The target, a winged helix-turn-helix domain-containing protein from Eubacteriales: GRKIDFTNKEYDLLVYLAEHQGRVISREELLDRVWGYEYVGDCRTVDIHVRRVRKKLDEDKNSSIIETVFGVGYKLV

The starting binder, a nanobody: QVQLVETGGGLVQPGGSLRLSCTASGFTFSDYLNTWYRQAPGKQRELVAVILPRSGSTNYTDSVRGRFTISRDNTKNMVYLQMNSLKPEDTAVYYCNVINLESWGQGTQVTVSS

Predicted complex (target, then binder):
């Protein structure tokens, strides 16, 4: 099998979601926990990283392991 | 080349137990997020359990929480799934994987029937 190269933040995002598998985690919580409370960016950073992770996993929308819960956040299913 | 091999499946009665094993060549499990998935006939593959890199913290899907235990032996470079109190609904092919790999092994069949 081929090894997927995630950036450190992409991997940390996956790990945080996996620690809370089945729970919807808000974009704000992901930003605070993965990037840190002192990070000055906005929550769109989380969305960009989720998109990059999905693309690297070559997921289709019917079998993605990261679920978007619109208006709330993201969940590892 | 990285390969994953699942073993330990079989036929068991409801309430029984099985221990699945995952072996790998070409990498060290403790550096990666390790997972077990299962797929019943005609259904989508579902994530069952995860074990985090380094810390070894674990999590489970609700239907197996309290019955299944994922573990990792870093000395042997192996990942396990201990399955207790098995139910017919647990019947599936079980796969180990790591989030960083695109490929799947052949899996190991678990059949729970009376």
């Amino acid at each position: 099998g081929r090894k997927i190269d995630f950036t450190n933040k992409e991997y940390d995002l996956l790990v945080y979601l996996a620690e809370h598998q089945g729970r919807v985690i808000s974009r704000e919580e992901l930003l605070d926990r993965v990037w840190g409370y002192e990070y000055v960016g906005d929550c769109r950073t989380v969305d960009i990283h989720v998109r990059r992770v999905r693309k690297k996993l070559d997921e289709d929308k019917n079998s993605s392991i990261i679920e978007t819960v619109f208006g709330v956040g993201y969940k590892l299913v | 080349q990285v390969q994953l091999v699942e073993t330990g499946g079989g036929l068991v009665q409801p309430g029984g137990s099985l221990r699945l094993s995952c072996t790998a060549s070409g990498f060290t499990f403790s550096d990666y997020l390790n997972t077990w998935y299962r797929q019943a006939p005609g259904k989508q593959r579902e994530l069952v359990a995860v074990i985090l890199p380094r810390s070894g913290s674990t999590n489970y899907t609700d239907s197996v929480r309290g019955r299944f235990t994922i573990s990792r032996d870093n000395t042997k470079n192996m990942v396990y799934l201990q399955m207790n109190s098995l139910k017919p609904e647990d019947t599936a092919v079980y796969y180990c994987n790591v989030i960083n790999l695109e490929s799947w092994g052949q899996g190991t069949q678990v059949t729970v029937s009376s």

Residues are numbered sequentially along each chain, not by an antibody scheme. The site comprised the target's N-terminal stretch (G1 to F6), a helical face (Y11 to E19), and a patch including Q21, I65, L76 and V77. The binder's CDR3 ran along the first, CDR1 and CDR2 covered the second, and framework residues met the third. All structures and binding effects here came from computation rather than experiment. Each step altered the best design so far, called the template.

Step 1 combined L52I in CDR2 with N100G and E102S in CDR3. Binder L52 had rested on target V15, A18 and E19. N100 had hydrogen-bonded to target I4 and touched F6 and Y11, while E102 formed a salt bridge with target R2. Predicted binding improved, and this design became the template. I52 still met A18 and E19, G100 and S102 kept the backbone pairing with I4 and R2, and framework Y37 moved from target I65 to V77. Smaller CDR3 side chains may have let the backbones pair more comfortably, though no replacement was tested alone.

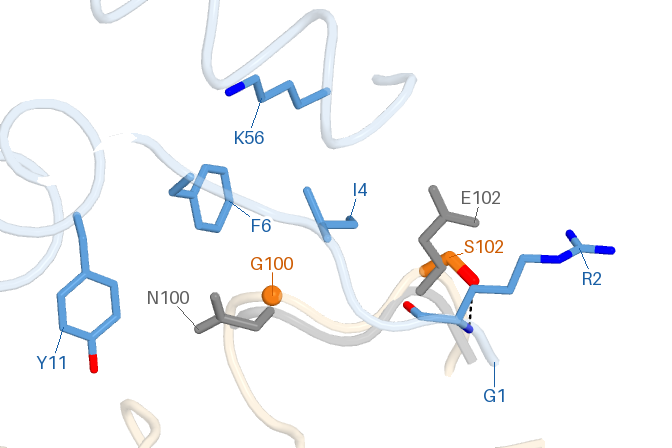
N100G and E102S near target R2, I4, F6 and Y11, with old side chains gray, new ones orange and target residues blue. In every panel, a dashed line is a polar contact in that particular model; the text goes by what most predictions agree on, which may be fewer bonds.

Step 2 made Y32N, I52L and S102E. In CDR1, Y32 had only grazed target K3 and Y11; I52 lay against A18 and E19, and S102 bonded to the R2 backbone. With these replacements, the binder was predicted to bind far less avidly. No reliable arrangement of the complex emerged, so the loss could not be traced to particular contacts.

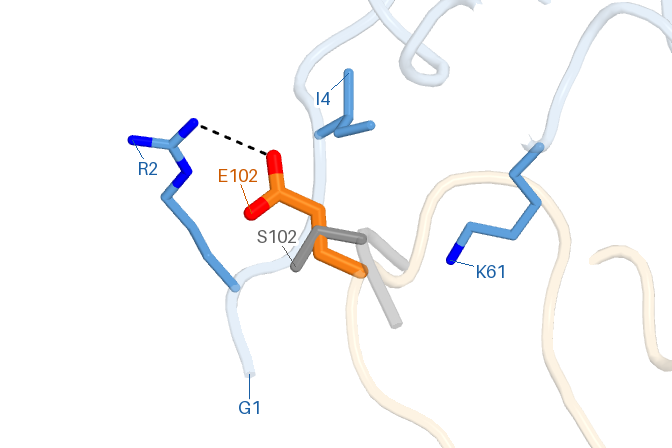
S102E beside target G1, R2 and I4.

Step 3 made L101F in CDR3, where the leucine had leaned on target K3. The replacement probably left the binder holding the target about as tightly, according to the model, and the template was kept. F101 lay against R2 instead, apparently exchanging one long basic side chain for another as its support.

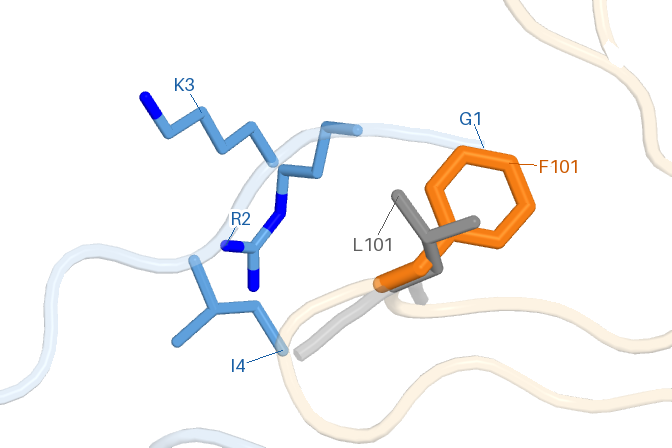
L101F beside target R2 and K3.

Step 4 joined G26P and F27L in CDR1 with I99V in CDR3. The first two positions had brushed target K3, and I99 had nestled against target L14, I65 and L76. This set fell far below the template in predicted binding and gave no dependable pose. Valine may have underfilled the hydrophobic patch, or the other replacements may have distorted CDR1.

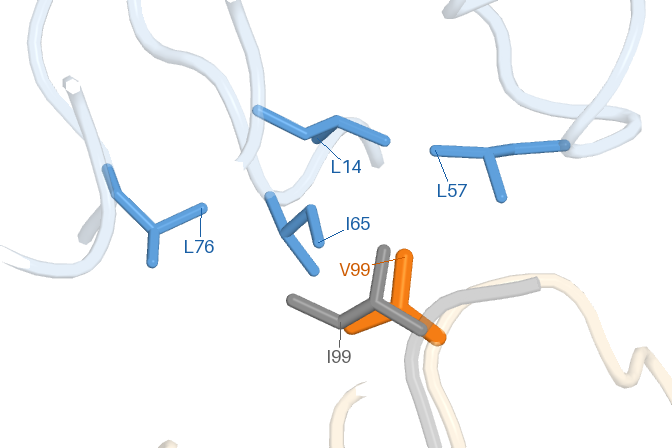
I99V among target L14, L57, I65 and L76.

Step 5 made D31S and N34D in CDR1, with L101Y. The backbone of D31 had hydrogen-bonded to target Y11, N34 had no lasting target contact, and L101 touched K3. Predicted binding improved greatly, and all three were carried forward. Neither S31 nor D34 held the target steadily, but Y101 spanned R2 and K3. The unchanged binder Y32 now touched target F6 and hydrogen-bonded to the backbones of I4 and F6. A repositioned CDR1 and broader coverage by Y101 could both have contributed.

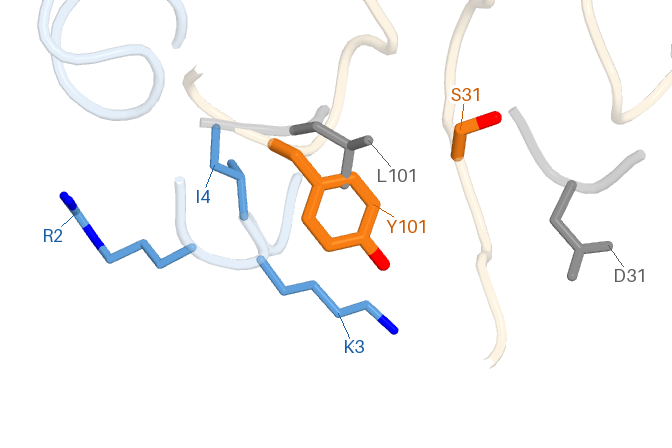
L101Y and D31S, with target R2, K3 and I4.

Step 6 made V50Q in CDR2, with I99Y and G100M. V50 had touched target A18, I99 had touched I65, and G100 had paired with the I4 backbone. The variant was expected to bind much less avidly, and it could not be placed with confidence. All three side chains grew, so crowding was a plausible cause.

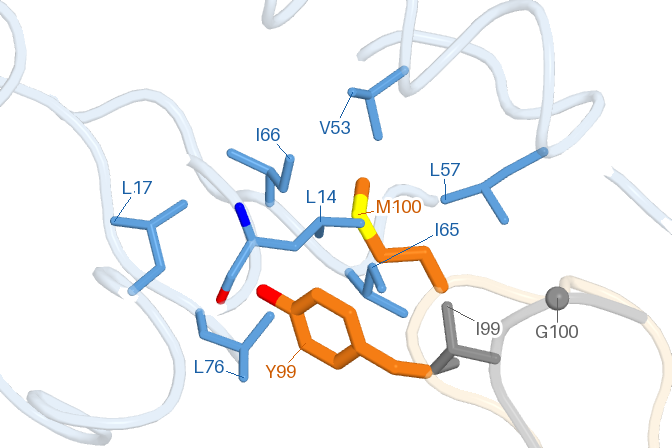
I99Y and G100M, overlaid on the template's pose, near target L14, L57, I65 and L76.

Step 7 made N59R in CDR2, with S102G and S103A. N59 had hydrogen-bonded to the backbones of target A18 and E19 and touched Q21; both serines made only glancing contact near the target's N-terminus. In the model, the replacements left the binder holding on far less tightly. R59 kept the bond to E19 but lost A18 and Q21, and Y32 lost its hold on I4 and F6. Those losses probably outweighed new contacts elsewhere, including a backbone bond between binder L47 and target V77.

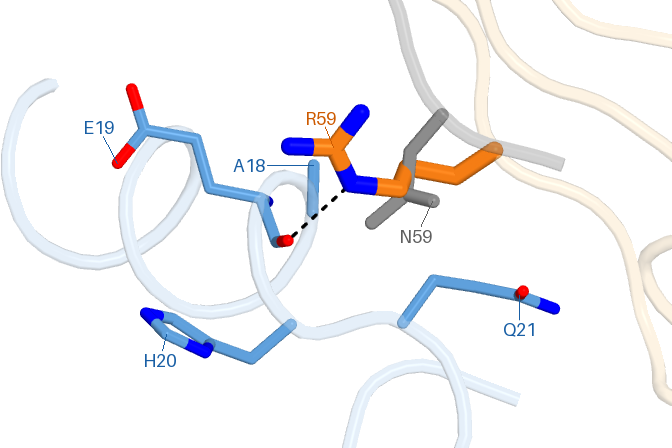
N59R beside target A18, E19, H20 and Q21.

Step 8 made I99N, G100A and Y101F, at positions that had met target I65, the I4 backbone, and R2 and K3, respectively. The set badly underperformed the template in predicted binding, with no trustworthy pose. Placing polar asparagine against a hydrophobic patch was one likely cost, though its effect could not be separated from the others.

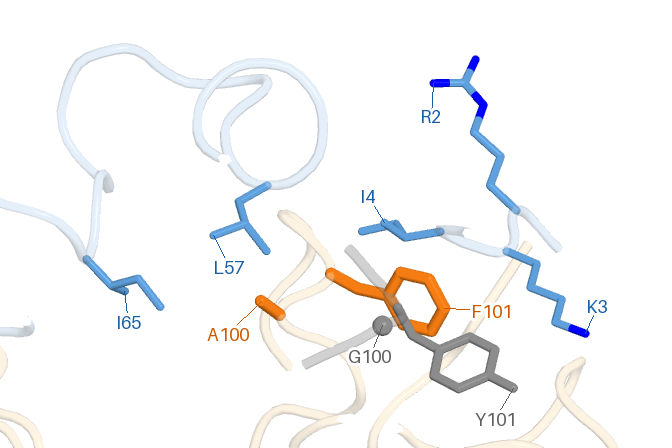
Y101F and G100A near target R2, K3 and I4.

Step 9 made F29L, at a CDR1 position without steady target contact. Predicted binding deteriorated. L29 also stayed clear of the target, but Y32 lost hydrogen bonds to F6 and Y11, and I52 lost V15, although I99 gained L14 and L76. The phenylalanine probably supported the loop from within, helping to position Y32.

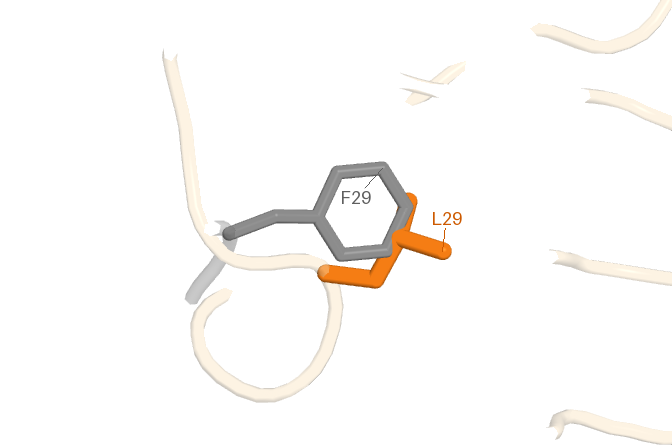
F29L, with the old binder laid onto the new pose.

Step 10 made S102E alone. The serine had lightly touched target G1, R2, I4 and L57. With glutamate, the binder was predicted to bind far less avidly. E102 formed a salt bridge with R2, but Y32 again lost its bonds to F6 and Y11, and I52 lost V15. An exposed ion pair often yields little net energy, and the longer side chain may have shifted the binder at the expense of better contacts.

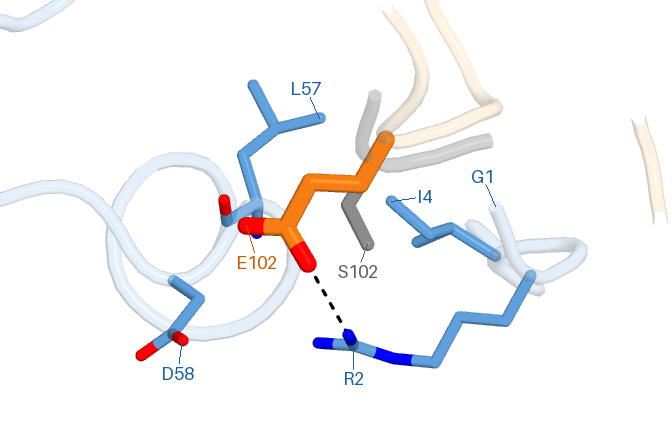
S102E near target R2, I4, L57 and D58.

Step 11 made R54V and N59T in CDR2, with G100F. R54 had lain against target Y11 and formed a salt bridge with D12, N59 had bonded to A18 and E19, and G100 had paired with I4. The replacements left the modelled binding far weaker and the pose unresolved. Valine could not keep the salt bridge, and phenylalanine may have crowded the backbone pairing.

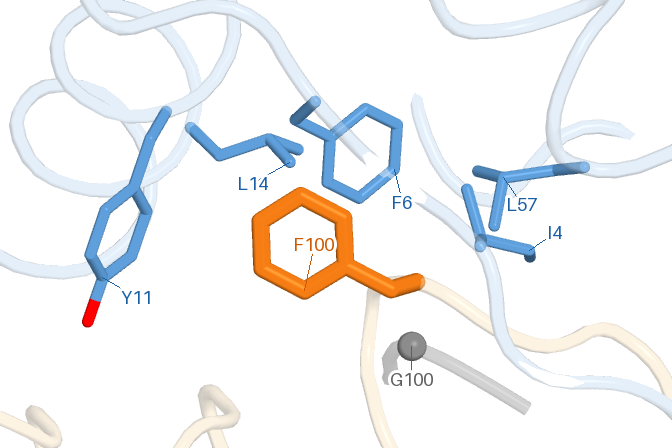
G100F, overlaid on the template's pose, near target I4, F6, Y11 and L14.

Step 12 combined F29L, Y101L and S102E. F29 had no stable target contact, Y101 covered R2 and K3, and S102 skimmed the N-terminal stretch. The combination ranked far beneath the template in predicted binding, and its placement was uncertain. F29L and S102E had each been unfavorable alone, so the result said little about Y101L.

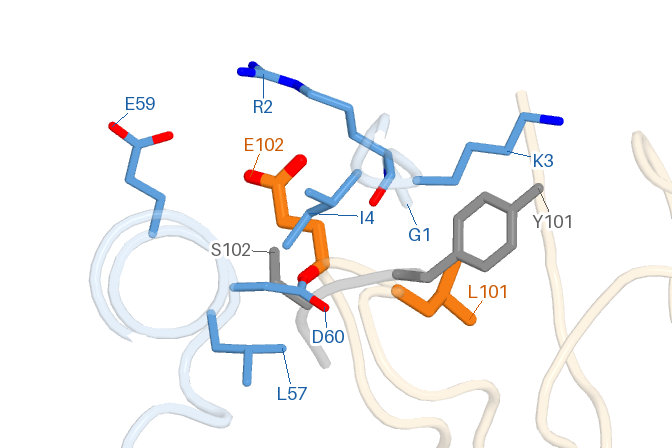
S102E and Y101L near target R2, K3 and I4.

Step 13 made S31K, I99V and Y101H. S31 had made no persistent contact, I99 had met target I65, and Y101 had met R2 and K3. Computed binding deteriorated sharply, and no convincing complex formed. Smaller side chains at 99 and 101 may have reduced the buried surface, but there were no contacts to confirm this.

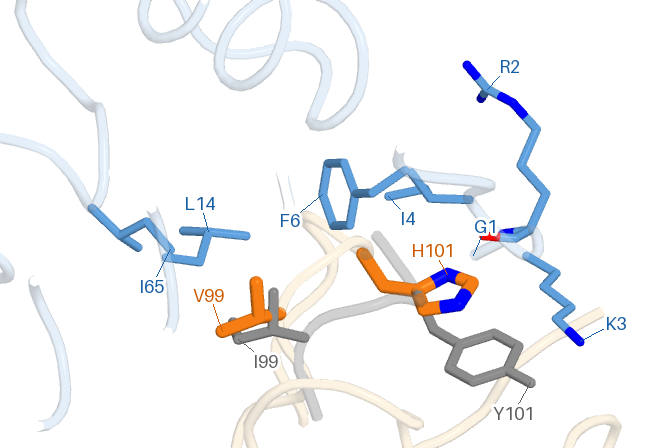
I99V and Y101H, overlaid on the template's pose, near target R2, K3, L14 and I65.

Step 14 made P53M in CDR2, where proline had only grazed target Y11. The binder was now predicted to bind more avidly, and it became the template. M53 touched Y11 just as lightly, but the backbone of neighboring R54 gained a hydrogen bond to it. Removing proline's ring constraint probably let the loop adjust.

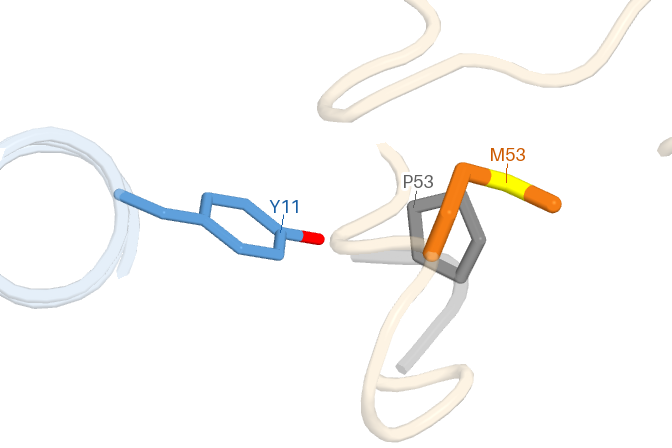
P53M beside target Y11.

Step 15 made S30P, I52V and G100F. In CDR1, S30 had brushed target K3; I52 covered V15, A18 and E19, and G100 paired with I4. The predicted hold on the target became far looser, without a credible pose. As in step 11, bulk at position 100 was a suspect, but a stiffer CDR1 or a shorter side chain at 52 could also have been responsible.

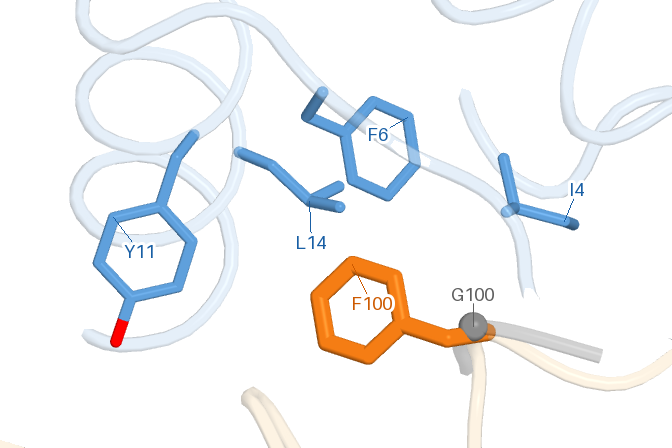
G100F near target I4, F6, Y11 and L14.

Step 16 made I52L, R54E and Y101L. I52 had covered the target helix, R54 had engaged Y11 and D12, and Y101 had lain across R2 and K3. The set fell well short of the template in predicted binding and yielded no settled pose. Glutamate at 54 would be expected to repel target D12, although the other replacements may have shared the blame.

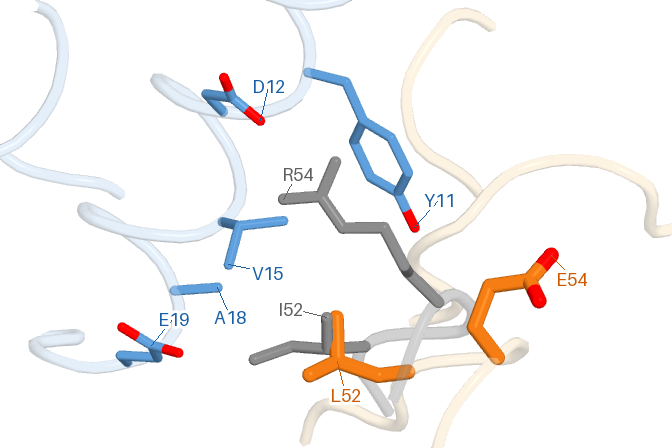
I52L and R54E, overlaid on the template's pose, near target Y11, D12, V15, A18 and E19.

The best design was that of step 14, carrying D31S, N34D, L52I, P53M, N100G, L101Y and E102S. Its interface was modelled with confidence, and its predicted binding far exceeded that of the starting binder.

Its sequence: QVQLVETGGGLVQPGGSLRLSCTASGFTFSSYLDTWYRQAPGKQRELVAVIIMRSGSTNYTDSVRGRFTISRDNTKNMVYLQMNSLKPEDTAVYYCNVIGYSSWGQGTQVTVSS

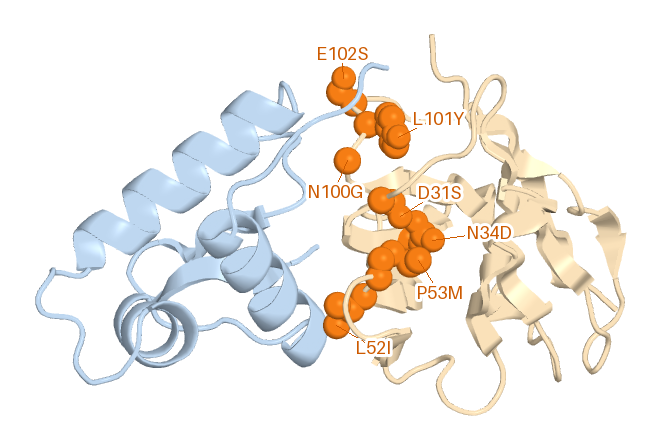
The final complex, with the target pale blue, the binder pale orange and side chains differing from the start as orange spheres.

Along the target's N-terminal stretch, the predictions favored backbone pairing through binder V2 and G100, tyrosine at 101 across R2 and K3, and small serine at 102. Binder Y32, probably supported by F29, engaged target F6 and Y11. On the helix, the favored design placed aliphatic side chains at 33, 50 and 52 around target A18, methionine rather than proline at 53, arginine at 54 opposite D12, and asparagine at 59 to bond with the backbone. Binder I99 met target F6 and I65, while framework Y37 and L47 covered the C-terminal patch.

The clearest replacements to avoid were glutamate at 102, despite its salt bridge, and leucine at 29. Enlarging G100 or replacing I99, R54 or N59 also accompanied large predicted losses, though always in combination with other replacements.